Refining a minibinder against a MerR family regulatory protein

A phenylalanine on a helix, with leucines and isoleucines nearby, is the most distinctive residue of this binding site. It belongs to the target, a MerR helix-turn-helix family regulatory protein from Flavobacteriaceae, and the starting design is a helical minibinder of 64 residues. Every structure and outcome here is computed, and none has been confirmed by experiment.

Target sequence: MATPTFISITDLCEGYKIEREYVLSLKEFGLINLMEQSQEPQLDSNELRKLEKILNFHQELNINFEGIEVILQLLEKVERLNSDVNILRRKLCLFEDSDIVE

Starting binder sequence: SNEEERDKALQEGLEKIIKAVEMLIREEEEEGNEDMAEGLKEELIDLKEYLEAVIARRKARANQ

Each candidate makes one or more changes to the binder and is compared with the parent sequence, meaning the best design up to that point.

1. Lys16Tyr and Leu24Phe put two aromatic rings on the binder's first helix. Lys16 hydrogen bonds to the backbone of target Asn62 and rests against Asn62 and Ile63, while Leu24 lies against target Lys53, Phe57 and Leu75. The binder bearing both changes is predicted to fall far below the parent sequence. No reliable bound arrangement emerges. Either ring could crowd its neighbours, and this candidate cannot separate their effects.

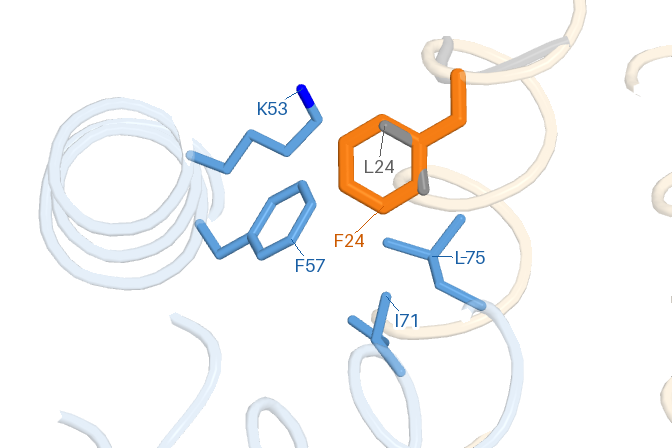
Leu24Phe, laid onto the parent's pose near target Lys53, Phe57, Ile71 and Leu75, with the old side chain in gray, the new one in orange and target residues in blue. The close-ups each come from a single predicted structure, whose polar contacts are dashed; the text follows the consensus of the predictions, so the two can differ.

2. Lys16Asn replaces the long, charged side chain that reaches target Asn62 and Ile63 with a short amide. It yields a binder expected to grip the target less firmly than the parent sequence. Asn16 only grazes those residues, and the backbone hydrogen bond is gone. In this setting, asparagine seems too short to reach the loop they sit on.

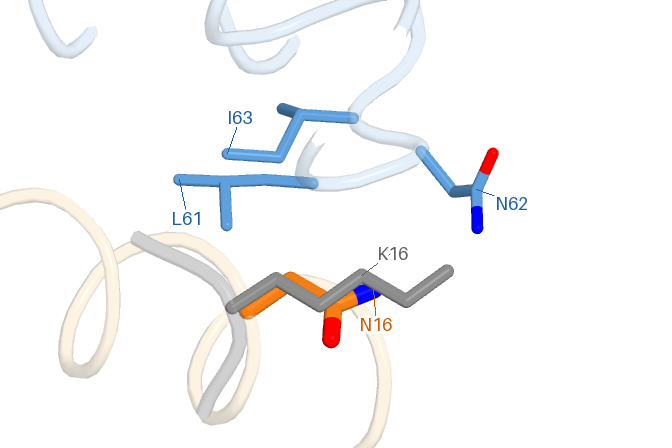
Lys16Asn beside target Leu61, Asn62 and Ile63.

3. Lys16Tyr is now made alone, exchanging the lysine that bonds to the backbone of target Asn62 for a ring. Predicted affinity drops sharply, and the binder finds no dependable placement. The tyrosine is therefore enough to account for the first result, leaving the effect of Leu24Phe unknown. A broad, rigid side chain probably cannot approach the loop as a flexible lysine does.

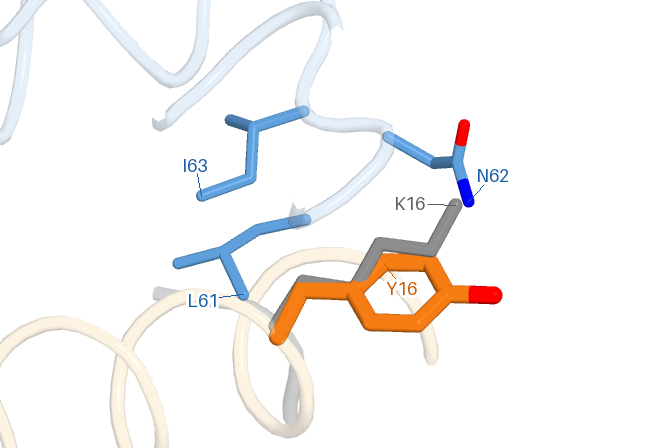
Lys16Tyr, laid onto the parent's pose beside target Leu61, Asn62 and Ile63.

4. Met36Lys alters a residue on the binder's second helix that sits against target Val78 and Glu79. For this variant, the modelled interface binds far worse, with no convincing bound structure. Although lysine might seem a natural partner for Glu79, the likely problem is that it brings a charge, which needs water or a well-placed partner, into a contact suited to nonpolar methionine.

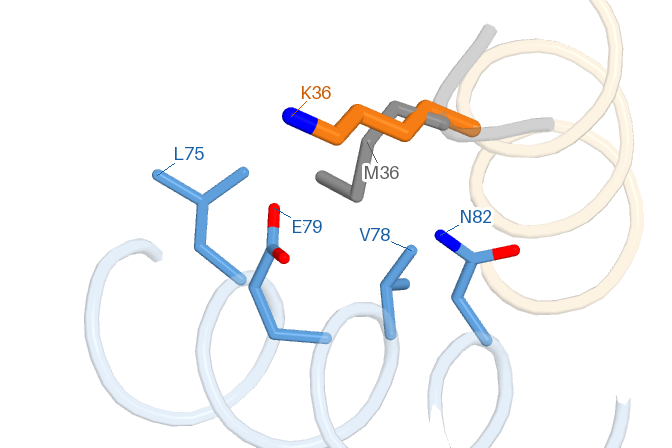
Met36Lys near target Leu75, Val78, Glu79 and Asn82.

5. Glu27Asp shortens an acidic side chain on the first helix that only brushes target Lys53. The binder bearing it is predicted to perform much like the parent sequence, which is retained. Asp27 has no lasting contact with the target, suggesting that the original glancing touch contributes little.

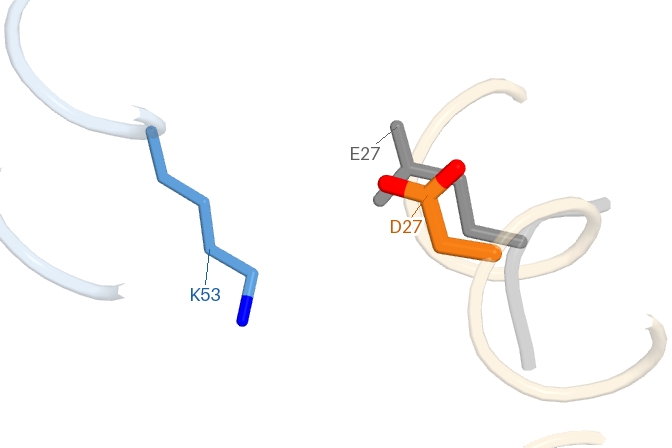
Glu27Asp near target Lys53.

6. Ala20Glu puts a longer, charged side chain where a methyl group meets target Phe57. The resulting binder is expected to hold the target far less firmly than the parent sequence, and its position on the target becomes uncertain. The surroundings are hydrophobic and probably tight, so both added size and a buried charge could be costly.

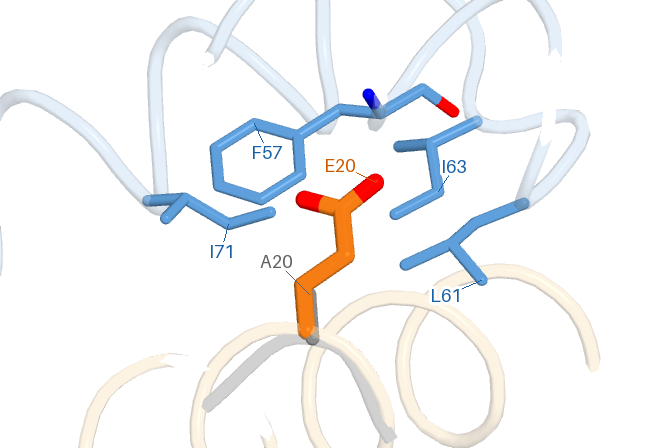
Ala20Glu, laid onto the parent's pose among target Phe57, Leu61, Ile63 and Ile71.

7. Leu40Ile moves the branch point of a second-helix side chain that nestles against target Leu75 and Val78. Predicted affinity rises, and this candidate becomes the parent sequence. Ile40 touches the same residues, so the contacts alone do not explain the gain. Its shape may simply fit this nonpolar surface more closely.

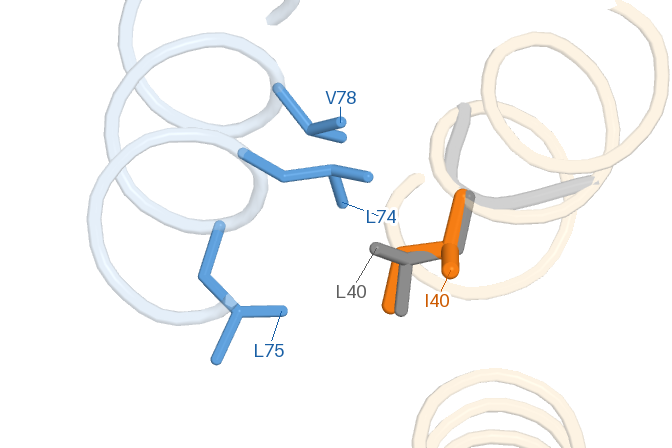
Leu40Ile against target Leu74, Leu75 and Val78.

8. Glu31Val and Gly39Val introduce a valine on each helix. Glu31 forms a salt bridge with target Arg49, and Gly39 is only just in contact with target Val78. The interface of this variant is computed to bind much worse, and no trustworthy complex forms. Valine cannot replace the salt bridge, and it may also obstruct the close approach that glycine allows. Either change, or both, could be responsible.

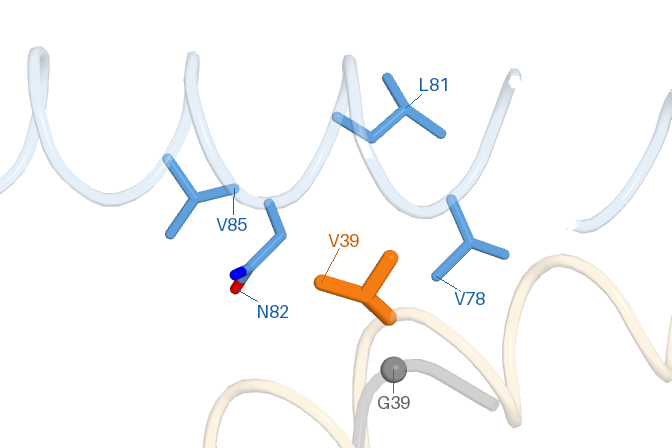
Gly39Val near target Val78, Leu81, Asn82 and Val85.

9. Lys16Asn is made again, now alongside the inherited Ile40. In this parent, Lys16 bonds to the backbone of target Asn62 and leans on Ile63. The binder bearing the change is predicted to underperform the parent sequence by a wide margin. Asn16 skims target Leu61, Asn62 and Ile63 without a hydrogen bond, again suggesting a poorly anchored loop contact.

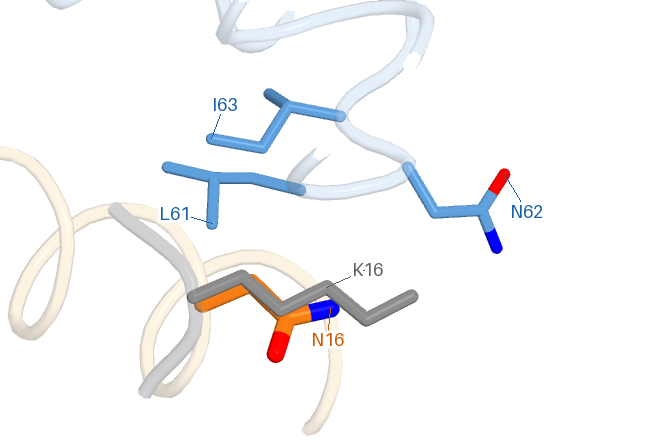
Lys16Asn next to target Leu61, Asn62 and Ile63.

10. Glu43Leu removes the charge from a second-helix residue that lies along target Leu74 and Lys77 and forms a salt bridge with Lys77. It yields a binder whose predicted grip is far weaker than that of the parent sequence, with no well-defined placement. Leucine could suit Leu74 but cannot pair with Lys77. Glutamate probably serves both, through its carbon chain and its charged tip.

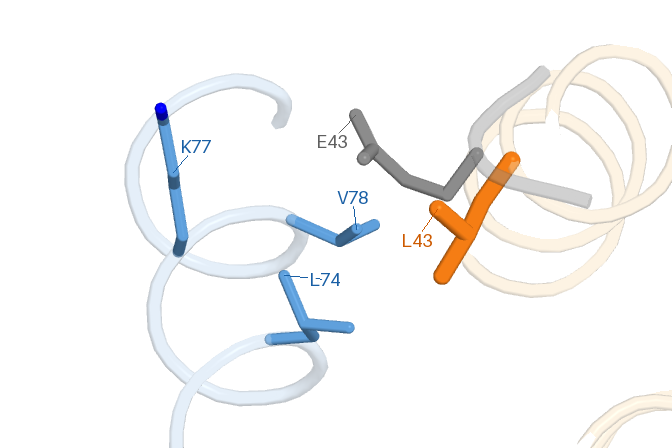
Glu43Leu beside target Leu74, Lys77 and Val78.

11. Gly13Gln adds a side chain at a first-helix position that has no regular contact with the target. Predicted affinity climbs sharply, and this becomes the parent sequence. Gln13 hydrogen bonds to the backbone of target Asn62 and Asn64, also bonds to the Asn64 side chain, and fits against Ile63 and Asn64. Loops often leave backbone groups free, and glutamine's amide, which both donates and accepts hydrogen bonds, appears well placed to satisfy them. Replacing glycine may also steady the helix.

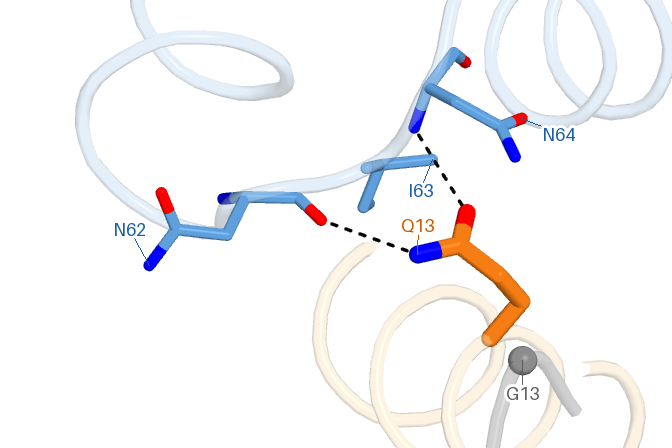
Gly13Gln beside target Asn62, Ile63 and Asn64.

12. Lys16Glu reverses the charge of the residue that touches target Asn62 and Ile63 and bonds to the Asn62 backbone. This variant's modelled interface binds far worse. Glu16 makes only faint contact with target Leu61 and Ile63, and binder Gln13 also loses its bond to the Asn62 backbone. A carboxylate cannot donate a hydrogen bond to a backbone carbonyl, and the mismatch seems to disturb the neighbouring glutamine too.

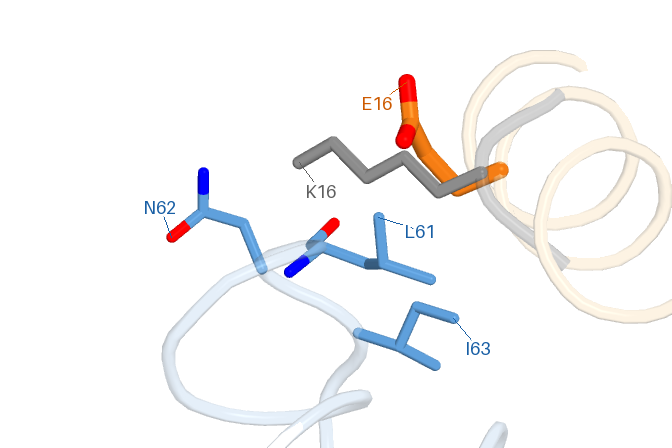
Lys16Glu near target Leu61, Asn62 and Ile63.

13. Glu27Gln and Leu47Lys are made together. Glu27 has no consistent target contact in this parent, while Leu47, on the second helix, rests on target Leu74. The binder bearing them is predicted to perform about as well as the parent sequence, and neither is carried forward. Gln27 stays clear of the target, and Lys47 lightly touches target Val70 and Leu74. Position 47 may lie near the rim, where a lysine can turn its charge toward water.

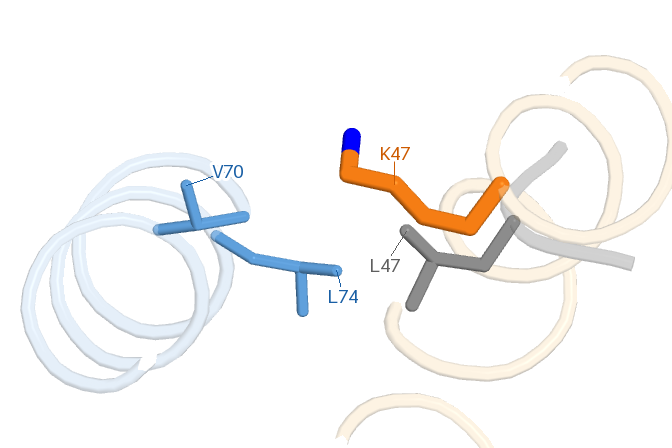
Leu47Lys near target Val70 and Leu74.

14. Ala20Leu enlarges the residue facing target Phe57 while keeping it nonpolar. It yields a binder expected to grip much less firmly than the parent sequence, and no credible bound arrangement is found. Since leucine and glutamate both fare badly here, lack of room is the simplest shared explanation. Alanine probably lets the helix sit close to the aromatic ring.

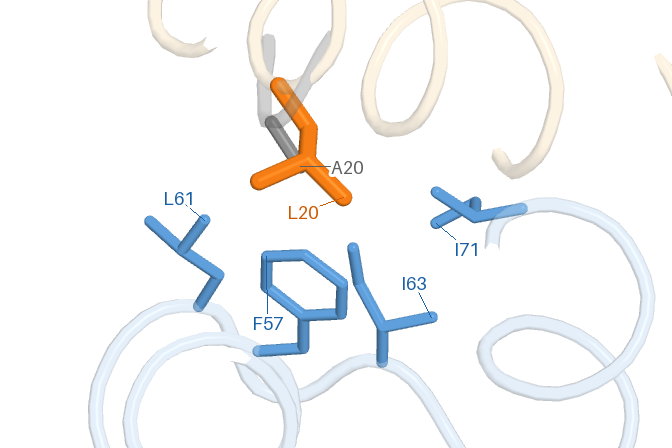
Ala20Leu among target Phe57, Leu61, Ile63 and Ile71.

15. Gln13Gly and Asp35Glu act on separate parts of the interface. Gln13 is bonded to the target loop at Asn62 and Asn64, and the backbone of Asp35, on the second helix, hydrogen bonds to target Asn82. Predicted affinity falls steeply. Glu35 keeps that bond and adds a hydrogen bond to target Asn86 and a salt bridge with Arg89. Gly13, however, loses hold of the loop, and binder Ile17 comes away from target Gly67. Given candidate 11, losing the glutamine is the likely cause, and the value of Glu35 alone is unknown.

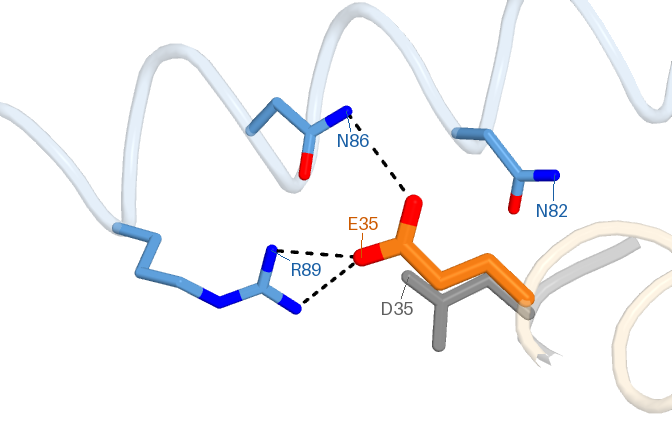
Asp35Glu near target Asn82, Asn86 and Arg89.

16. Glu31Phe and Met36Ile replace the salt-bridge partner of target Arg49 and the methionine lying across target Leu75, Val78 and Glu79. For this variant, the interface is predicted to bind far worse. Phe31 scarcely reaches Arg49. Ile36 contacts target Val78, Glu79 and Asn82 but not Leu75, and the backbone bond from binder Asp35 to Asn82 disappears. The lost charge pair and the shorter, branched side chain are both plausible causes.

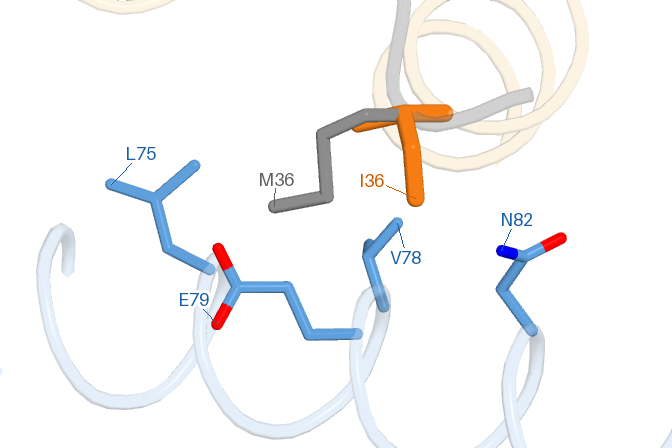
Met36Ile near target Leu75, Val78, Glu79 and Asn82.

17. Ile55Lys places a charge on the second helix, at a residue with no persistent target contact. The binder bearing it is expected to perform like the parent sequence, and the change is not kept. Lys55 also stays away from the target, which probably explains why so different a side chain matters so little.

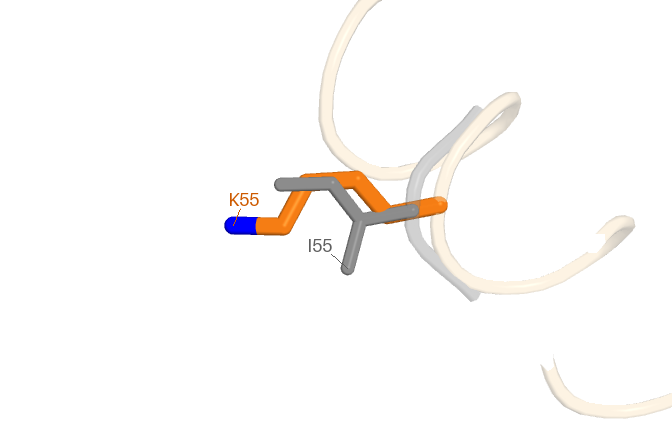
Ile55Lys, with no target residue close enough to be drawn.

18. Lys16Asn and Glu22Lys both alter the first helix. Lys16 bonds to the backbone of target Asn62 and touches Asn62 and Ile63, whereas Glu22 makes no sustained target contact. Together they yield a binder predicted to grip more firmly than the parent sequence, and both are kept. Asn16 now hydrogen bonds to the backbone of target Leu61 and rests on Ile63, while Lys22 remains off the interface. Binder Ile17 gains contact with target Ile63, Glu27 forms a salt bridge with target Lys53, and Met23 loses contact with target Leu61. Gln13, absent from the earlier asparagine candidates, may hold the loop where a short amide can reach the backbone beside it. Lys22 could also act indirectly, so neither change can take the credit alone.

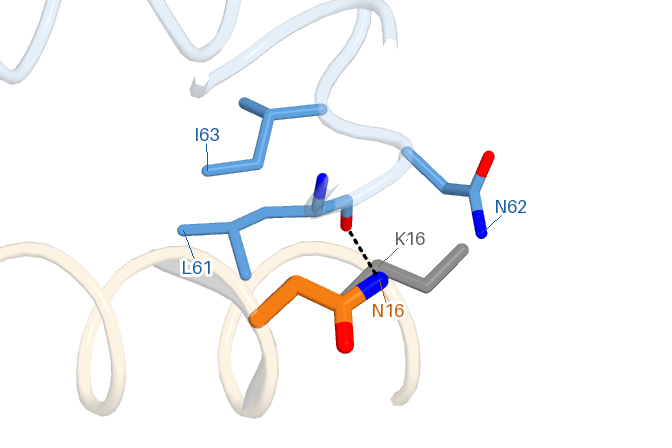
Lys16Asn alongside target Leu61, Asn62 and Ile63.

That last candidate is the best overall. It carries Gly13Gln, Lys16Asn, Glu22Lys and Leu40Ile, has a confidently modelled interface, and is predicted to bind far better than the starting design.

Final binder sequence: SNEEERDKALQEQLENIIKAVKMLIREEEEEGNEDMAEGIKEELIDLKEYLEAVIARRKARANQ

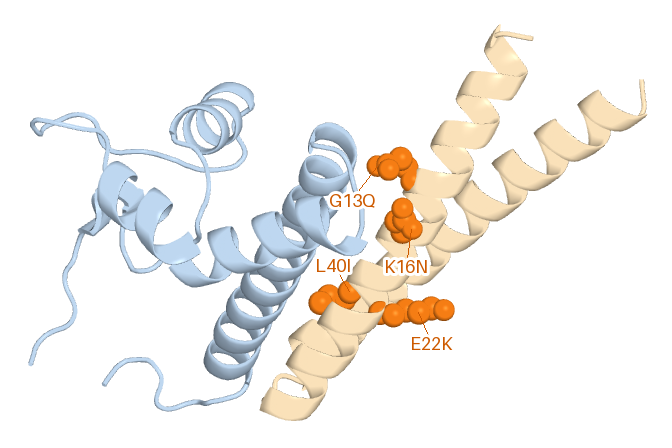
The whole final complex, with the target in pale blue, the binder in pale orange and the side chains that differ from the start as orange spheres.

The predictions favor a binder that offers hydrogen bonds to the target's backbone from Leu61 to Asn64. Glutamine at binder position 13 gives the clearest gain. Position 16 appears to need a donor that can reach this stretch: lysine serves, while asparagine is favored only in the design that also has Gln13 and Lys22. Tyrosine and glutamate are disfavored there.

Across the nonpolar surface, the predictions favor a close fit over added bulk. That means a small alanine at binder position 20 against target Phe57, isoleucine at 40 against target Leu75 and Val78, and methionine at 36 beside them. Binder Ile17 and Leu24 fill out this contact, though neither is tested alone. Larger side chains at 20 and lysine at 36 are best avoided.

Around that surface, the predictions favor acidic residues facing the target's basic ones: Glu43 with target Lys77 and, less certainly because it is never changed alone, Glu31 with target Arg49. Binder positions 27, 47 and 55 appear more tolerant in the candidates tried, although Glu27 pairs with target Lys53 in the final model.